A single leucine on a β-strand sits at the heart of the site we are looking at today. It belongs to our target, a PepSY domain-containing protein from Gammaproteobacteria, and our binder is a nanobody. Every structure and binding outcome here is a computed prediction, with no assay behind it.

Here is the target: MVNKSILLSFLIFTGSFLWAAENKAACENISKAQAVSIAQSAIKGKALSASRSKRGDTVVYRVKVLLENGRVRTILVDGCKGQVIKVD

And here is the starting nanobody, numbered sequentially rather than by an antibody scheme: QVQLVESGGGLVQAGGSLRLSCAASGRTFSDRGVGWFRQAPGKERDIVAAISWDGSNTYYADSVKGRFTISRDNAKNTVYLQMNSLKPEDTAVYYCNAAADDDEAGNGWDSWGQGTQVTVSS

The predicted pose of the binder on its target:
């Protein structure tokens, strides 16, 4: 079963991820620390966790950010381009 | 999901101290942020403090700044809340919880445990 949110995220950023030349190593231009910084610039809060996952030839960081109201939001950051993919 | 177990609560006089502990049975949570919350009778559960997976980021509610310290020991798979200069208004059930792994709707936290009662007498 494919996670619809993951598929939607790739479609939103257009097909460059789908047609990237097959390289042996996944593209990863940014570090976890850089991804955390990007996420904290995108939403006001404090990052509590960050994980990376490899999806085909790309890396995605999932950053959990604590808001002032005690809720946690997930920010997906493209590990190649260093851009926010999605804010849930 | 991981469910954390709270301990260390009790009855203490105003001005006293307690140290709460937050640990998981069997499952590590060293890659997760953790929050401490409290709920007094008739009130909502409010965040008190939070700490990032590596301890580099912390958060404290204004009502506890300077008196409470959150910390973690990942080698022991445990998160602590040191509570100093306790006041009667700190009386509540205290809960810890880990930031949720998934992206599903909700408040972003895993399942709640039973909590640990802290009672501060005047």
């Amino acid at each position: 079963m494919v996670n619809k949110s993951i598929l939607l995220s790739f479609l939103i950023f257009t097909g460059s991820f789908l047609w990237a030349a097959e390289n042996k190593a996944a593209c990863e231009n940014i570090s976890k620390a850089q991804a955390v910084s990007i996420a904290q610039s995108a939403i006001k809060g404090k990052a509590l966790s960050a994980s990376r996952s490899k999806r085909g030839d790309t890396v995605v960081y999932r950053v959990k950010v604590l808001l002032e109201n005690g809720r946690v939001r997930t920010i997906l950051v493209d590990g190649c381009k260093g851009q926010v993919i999605k804010v849930d | 999901q991981v469910q954390l177990v709270e301990s260390g609560g009790g009855l203490v006089q105003a001005g006293g101290s307690l140290r709460l502990s937050c640990a998981a049975s069997g499952r590590t949570f060293s890659d997760r942020g953790v929050g401490w919350f409290r709920q007094a009778p008739g009130k909502e559960r409010d965040i008190v403090a939070a700490i990032s997976w590596d301890g580099s980021n912390t958060y404290y509610a204004d009502s506890v700044k300077g008196r409470f310290t959150i910390s973690r020991d990942n080698a022991k798979n445990t998160v602590y809340l040191q509570m100093n200069s306790l006041k009667p208004e700190d009386t509540a059930v205290y809960y810890c919880n880990a930031a949720a792994d998934d992206d599903e709707a909700g408040n972003g936290w895993d399942s709640w445990g039973q909590g640990t009662q802290v009672t501060v007498s005047s």

That leucine is the target's Leu48, and the binder's CDR1, CDR2 and CDR3 loops all meet it. Nearby, the target offers hydrophobic Leu66 and Val72 and positively charged Arg62 and Lys64. Each mutant edits the binder and is compared with the best design so far, the incumbent.

## Mutant 1

We begin with aspartate 31 to glutamate, serine 52 to phenylalanine and aspartate 103 to histidine. Asp31 in CDR1 grazes the target's Ser49, Ser52 in CDR2 rests against Leu48, and Asp103 in CDR3 forms salt bridges with Arg62 and Lys64.

If the binder takes on these edits, its engagement will likely be impaired. Phe52 spreads over target residues 47 to 49, but the salt bridges go, as do contacts from the binder's Trp53, Asn57 and Asp102. The ring may displace its neighbours, though we cannot separate the edits.

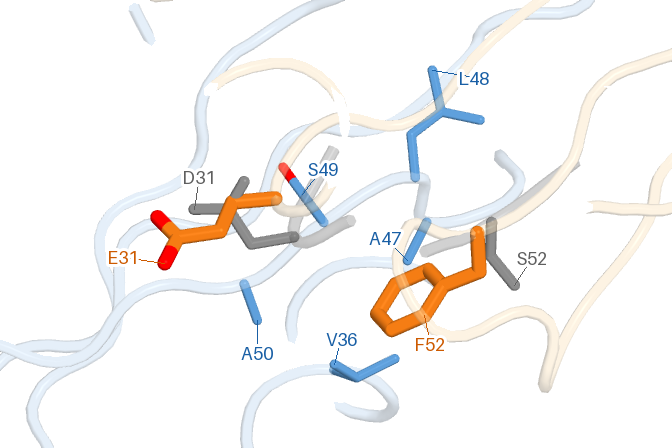
Serine 52 to phenylalanine and aspartate 31 to glutamate near the target's Ala47, Leu48 and Ser49, with old side chains gray, new ones orange and target residues blue. These views use one predicted model apiece and draw its polar contacts as dashes; a bond that most other predictions lack is treated as absent in the text.

## Mutant 2

Now take glycine 33 to serine. This CDR1 glycine makes a backbone-to-backbone hydrogen bond with the target's Leu48.

The edit yields a binder predicted to grip far less firmly than the incumbent, and no reliable pose emerges. Where backbones approach this closely, there may be little room for a side chain.

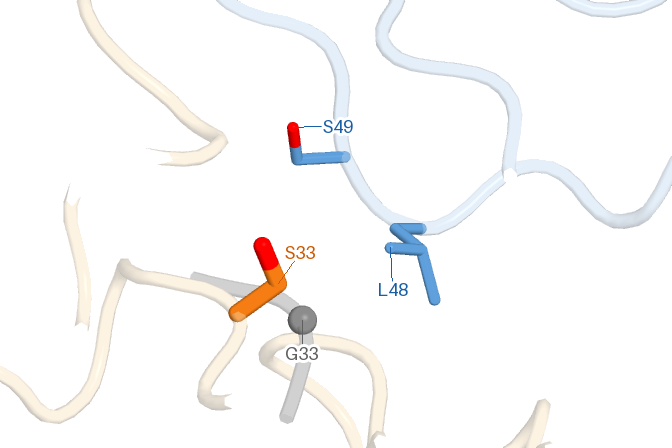
Glycine 33 to serine beside the target's Leu48 and Ser49.

## Mutant 3

Here we combine isoleucine 51 to tyrosine, aspartate 103 to glycine and glycine 108 to methionine. Ile51 in CDR2 brushes the target's Leu48, Asp103 holds the salt bridges, and Gly108 in CDR3 skims Val72.

Predicted binding drops sharply, with no convincing placement on the target. The added bulk at 51 or 108 could distort the loops, but no edit is isolated.

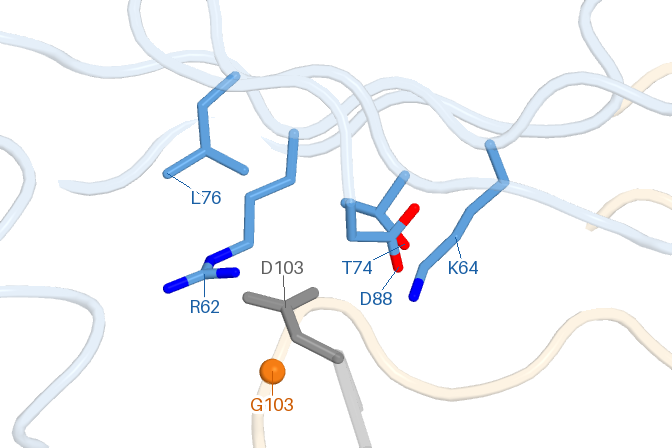
Aspartate 103 to glycine, laid onto the incumbent's pose, near the target's Arg62 and Lys64.

## Mutant 4

Next is alanine 99 to glycine, in CDR3, where the alanine lightly touches the target's Leu48.

On this prediction, binding would be much weaker, and the pose becomes uncertain. Losing the methyl group may leave a gap beside hydrophobic target residues, or make the loop too flexible.

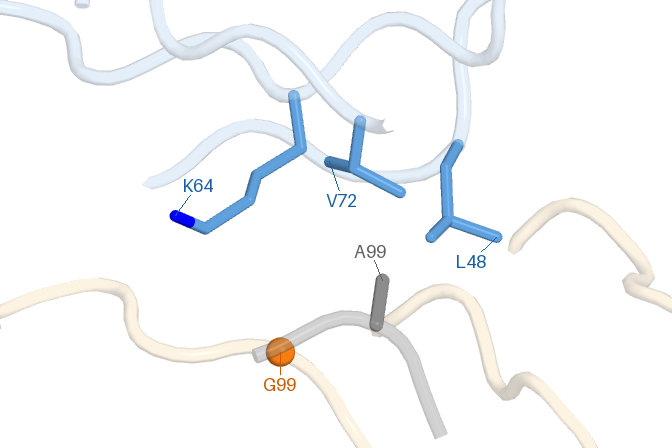
Alanine 99 to glycine among the target's Leu48, Lys64 and Val72.

## Mutant 5

Consider aspartate 31 to isoleucine, aspartate 103 to isoleucine and asparagine 107 to glutamate. The aspartates meet the target's Ser49 and its positive pair, respectively, while Asn107 in CDR3 bonds backbone to backbone with Val72.

Under these edits, computed affinity goes down steeply. We get no trustworthy pose, so contacts cannot tell us why.

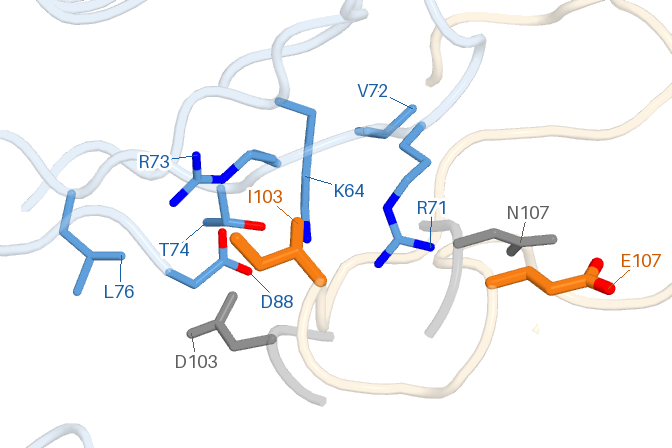
Aspartate 103 to isoleucine and asparagine 107 to glutamate, laid onto the incumbent's pose, near the target's Lys64, Arg71 and Val72.

## Mutant 6

This mutant carries asparagine 57 to tyrosine, alanine 100 to glutamine and asparagine 107 to valine. Asn57 in CDR2 hydrogen-bonds to the target's Gln40 and the backbone of Ala47. In CDR3, the backbones of Ala100 and Asn107 bond to Lys64 and Val72, respectively.

With these edits, engagement will likely be severely impaired, and the complex is unresolved. Tyrosine probably cannot reproduce the short amide's hydrogen bonds, although either other edit could be responsible.

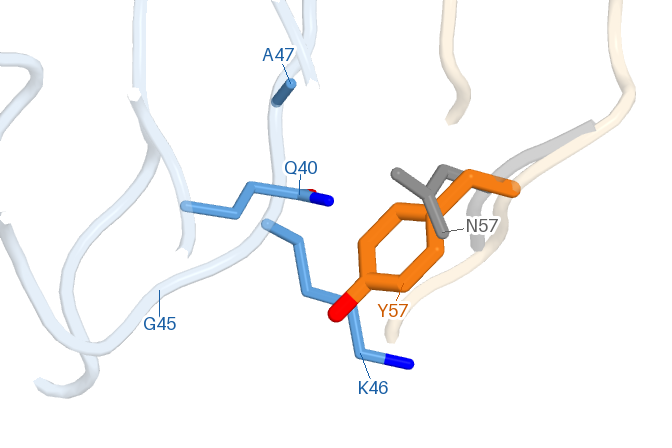
Asparagine 57 to tyrosine, laid onto the incumbent's pose, near the target's Gln40, Lys46 and Ala47.

## Mutant 7

Now come serine 52 to asparagine, aspartate 102 to glutamate and glycine 108 to methionine. Ser52 lies against the target's Leu48, the backbone of Asp102 in CDR3 bonds to Lys64, and Gly108 grazes Val72.

The resulting binder is expected to grip far less firmly, without a dependable pose. Every replacement is larger, so crowding is plausible, though we cannot locate it.

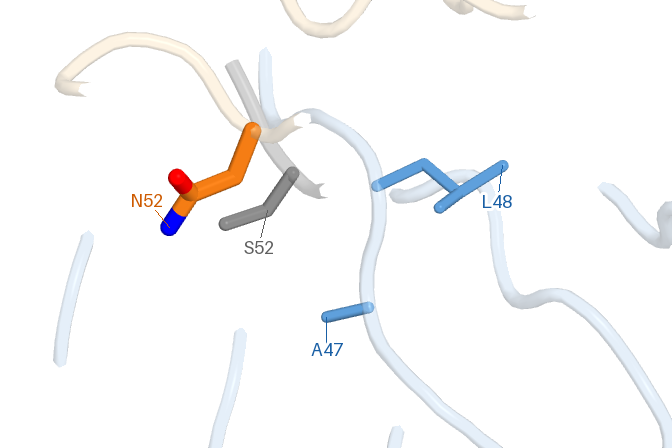
Serine 52 to asparagine beside the target's Ala47 and Leu48.

## Mutant 8

We return to the binder's backbone bond with the target's Leu48, through glycine 33 to alanine.

Modelled binding drops. Ala33 now packs against Leu48, but its backbone bond disappears. The binder's Trp53 loses both its bond and its packing with that leucine, and Asp102 releases Lys64. Even a methyl group seems to wedge the backbones apart.

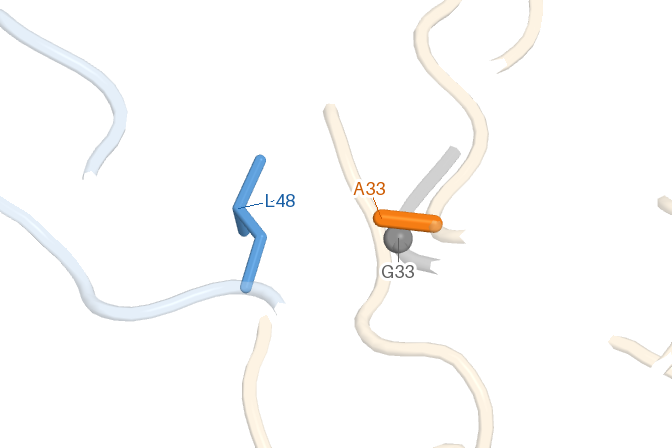
Glycine 33 to alanine against the target's Leu48.

## Mutant 9

What about aspartate 103 to glycine alone? This removes the carboxylate that pairs with the target's Arg62 and Lys64.

The prediction is that binding would be essentially no different, so we keep the incumbent. Gly103 merely brushes Lys64 and Thr74. Exposed salt bridges often contribute little because water competes for the charges, which may apply here.

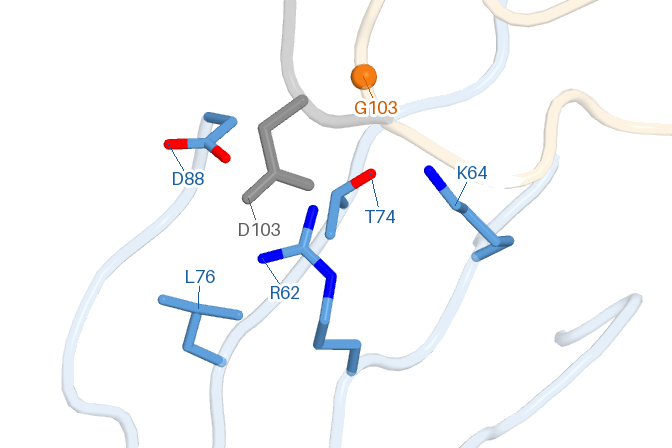
Aspartate 103 to glycine near the target's Arg62, Lys64, Thr74 and Asp88.

## Mutant 10

Next, isoleucine 51 to valine trims a CDR2 residue that only just reaches the target's Leu48.

Computed affinity holds steady, and the edit is not carried forward. Valine keeps the same faint contact, probably because it preserves the branched, hydrophobic character.

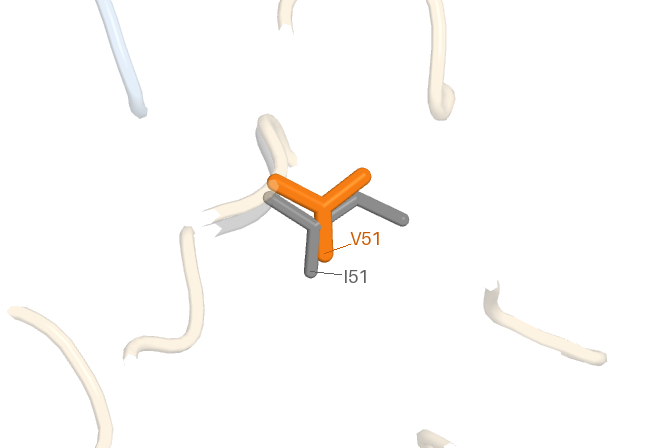
Isoleucine 51 to valine, with no target residue close enough to draw.

## Mutant 11

Here are aspartate 31 to asparagine, alanine 99 to leucine and tryptophan 109 to aspartate. Asp31 and Ala99 lightly touch the target's Ser49 and Leu48, respectively. Trp109 in CDR3 covers Leu48 and Val72 and hydrogen-bonds to the backbone of Gly70.

If the binder takes these on, engagement will likely be badly impaired. No credible pose remains. A charge replacing an aromatic ring on a hydrophobic patch is a natural suspect, but Leu99 could also fit poorly.

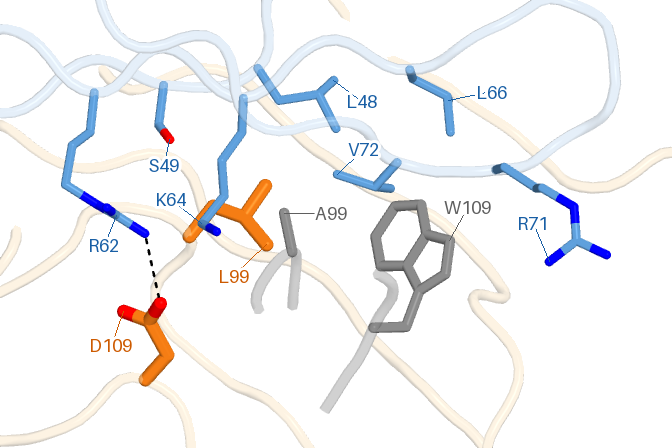
Alanine 99 to leucine and tryptophan 109 to aspartate near the target's Leu48, Leu66 and Val72.

## Mutant 12

Now we try glycine 33 to asparagine, again where the binder's backbone bonds to the target's Leu48.

This yields a binder predicted to grip less firmly, with an uncertain pose. Serine, alanine and asparagine all fall short, in no order of size, suggesting that having any side chain is the difficulty.

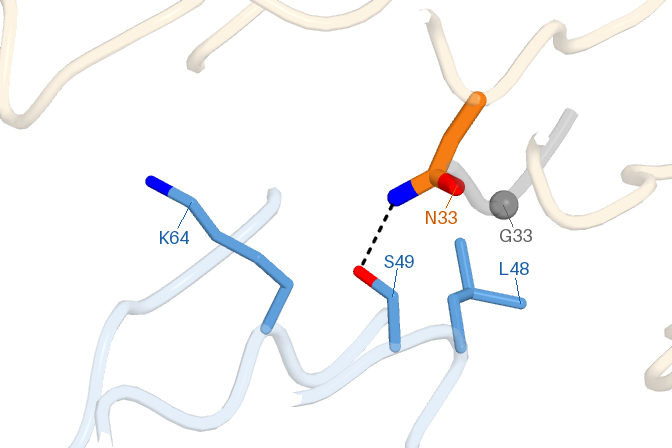
Glycine 33 to asparagine near the target's Leu48, Ser49 and Lys64.

## Mutant 13

Take aspartate 31 to glutamate by itself, at the binder's glancing contact with the target's Ser49.

Predicted binding stays level, and the incumbent stands. Glutamate keeps both the charge and the marginal contact. Mutant 1's loss therefore probably arose from its other edits.

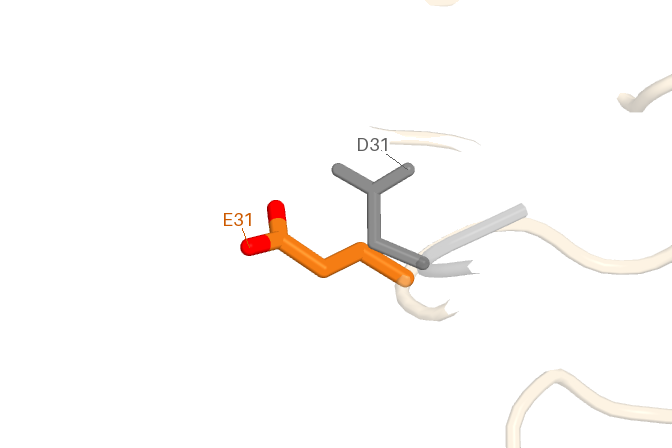
Aspartate 31 to glutamate, with no target residue near enough to show.

## Mutant 14

Within CDR3, we make aspartate 101 to serine, aspartate 102 to asparagine and glycine 106 to proline. Asp101 grazes the target's Lys64, Asp102 bonds to it through the backbone, and Gly106 brushes Arg71.

On this prediction, binding would be stronger, and this mutant becomes the incumbent. The edited positions keep their contacts, while the binder's Trp53 gains packing against the target's Lys32. Proline may stiffen the loop, or fewer clustered negative charges may help it settle, but no single edit can take the credit.

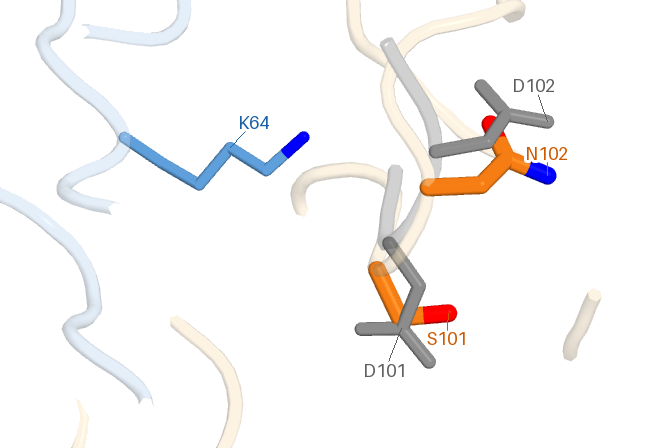
Aspartate 102 to asparagine and aspartate 101 to serine beside the target's Lys64.

## Mutant 15

On that new background comes tyrosine 59 to threonine. This CDR2 tyrosine lies against the target's Leu66.

Under this edit, expected affinity plunges, and the binder cannot be reliably placed. Threonine is probably too short to cover the leucine as the ring does.

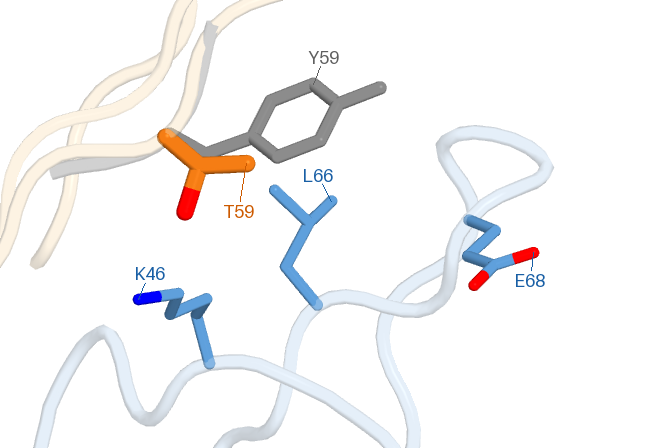
Tyrosine 59 to threonine, laid onto the incumbent's pose, near the target's Lys46, Leu66 and Glu68.

## Mutant 16

Now consider arginine 32 to leucine, isoleucine 51 to leucine and tryptophan 53 to lysine. The binder's Arg32, in CDR1, skims the target's Leu48 and Ser49, and Ile51 grazes Leu48. Trp53 in CDR2 spans the target's Lys32, Leu48, Ser49 and Ala50, and bonds to Leu48 through its backbone.

Engagement will likely be greatly impaired, and no clear pose appears. Lysine gives up the broad ring and brings positive charge near the target's Lys32, a plausible cause that this combination cannot isolate.

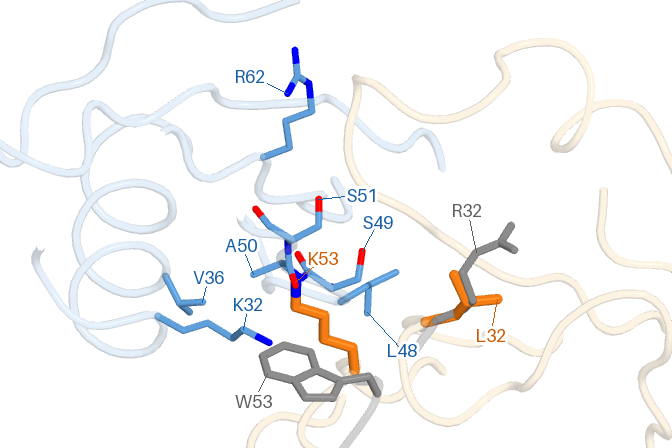
Tryptophan 53 to lysine and arginine 32 to leucine, laid onto the incumbent's pose, near the target's Lys32, Leu48 and Ser49.

## Mutant 17

Next is glycine 108 to phenylalanine, where CDR3 passes lightly over the target's Val72.

The edit yields a binder predicted to grip far less firmly, with no settled pose. The loop may need glycine's small size or backbone freedom, which would also fit both mutants carrying methionine here.

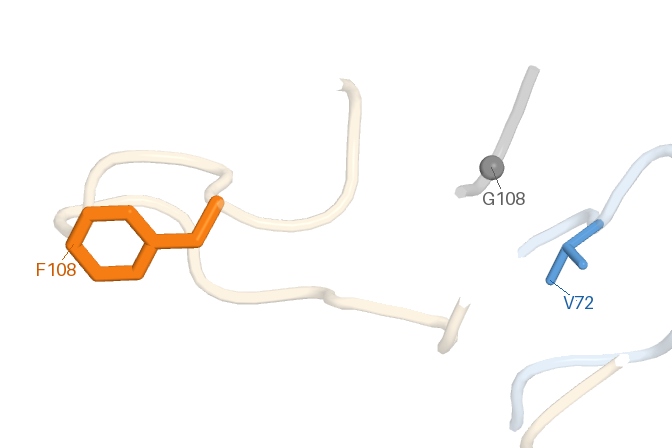
Glycine 108 to phenylalanine, laid onto the incumbent's pose, beside the target's Val72.

## Mutant 18

We turn to alanine 99 to valine. In the current incumbent, this CDR3 alanine packs against the target's Val72.

Modelled binding rises, and we keep the edit. Val99 contacts the target's Leu48, Lys64 and Val72. The binder's Gly33 adds a backbone hydrogen bond to Ser49, and the binder's Ala50 now meets Leu48. Valine seems to fill a space that glycine leaves open and leucine might overfill, although leucine appeared only alongside other edits.

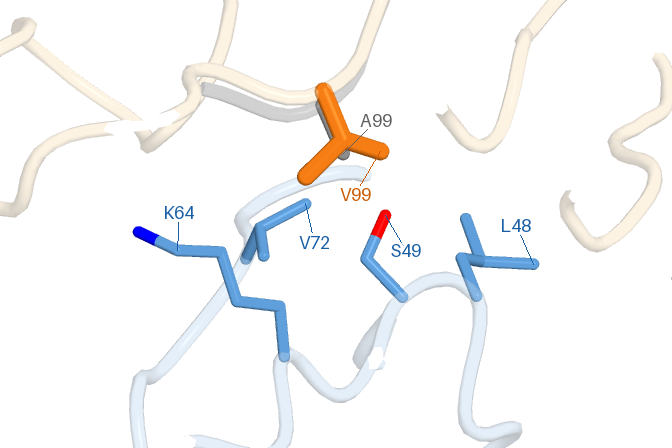
Alanine 99 to valine among the target's Leu48, Ser49, Lys64 and Val72.

## What the predictions favor

That mutant is our best design, carrying Val99, Ser101, Asn102 and Pro106. It is predicted to bind far better than the start, though its modelled interface is only moderately confident.

Here is its sequence: QVQLVESGGGLVQAGGSLRLSCAASGRTFSDRGVGWFRQAPGKERDIVAAISWDGSNTYYADSVKGRFTISRDNAKNTVYLQMNSLKPEDTAVYYCNAVASNDEAPNGWDSWGQGTQVTVSS

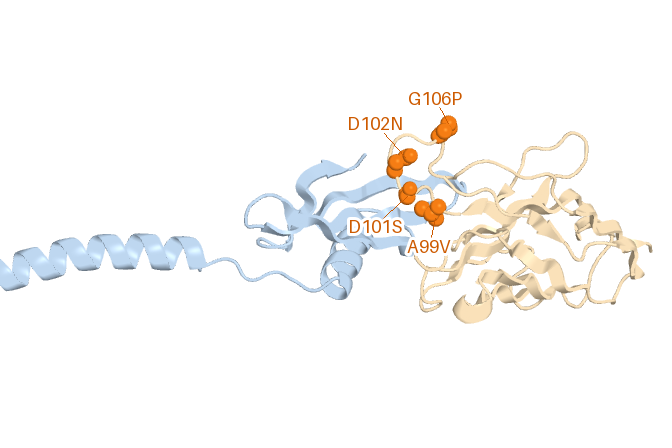
The whole final complex, with the target pale blue, the binder pale orange and side chains that differ from the start as orange spheres.

So what does this target want? The predictions favor close hydrophobic cover for its Leu48, Leu66 and Val72, with a compact branched residue at binder position 99 and an aromatic ring at 59. The tryptophans at 53 and 109, the small serine at 52 and the hydrogen-bonding asparagine at 57 look worth keeping, although each was changed only in combination.

They also favor backbone hydrogen bonds, from binder positions 33 and 53 to the target's Leu48, from 100 and 102 to Lys64, and from 107 to Val72. The CDR3 carrying Ser101, Asn102 and Pro106 is favored as a set. Positions 31 and 51 tolerate conservative swaps, and the salt bridges at 103 appear dispensable.

What the predictions advise against is a side chain at binder position 33, bulk at 108, and shrinking the residues at 59 or 99.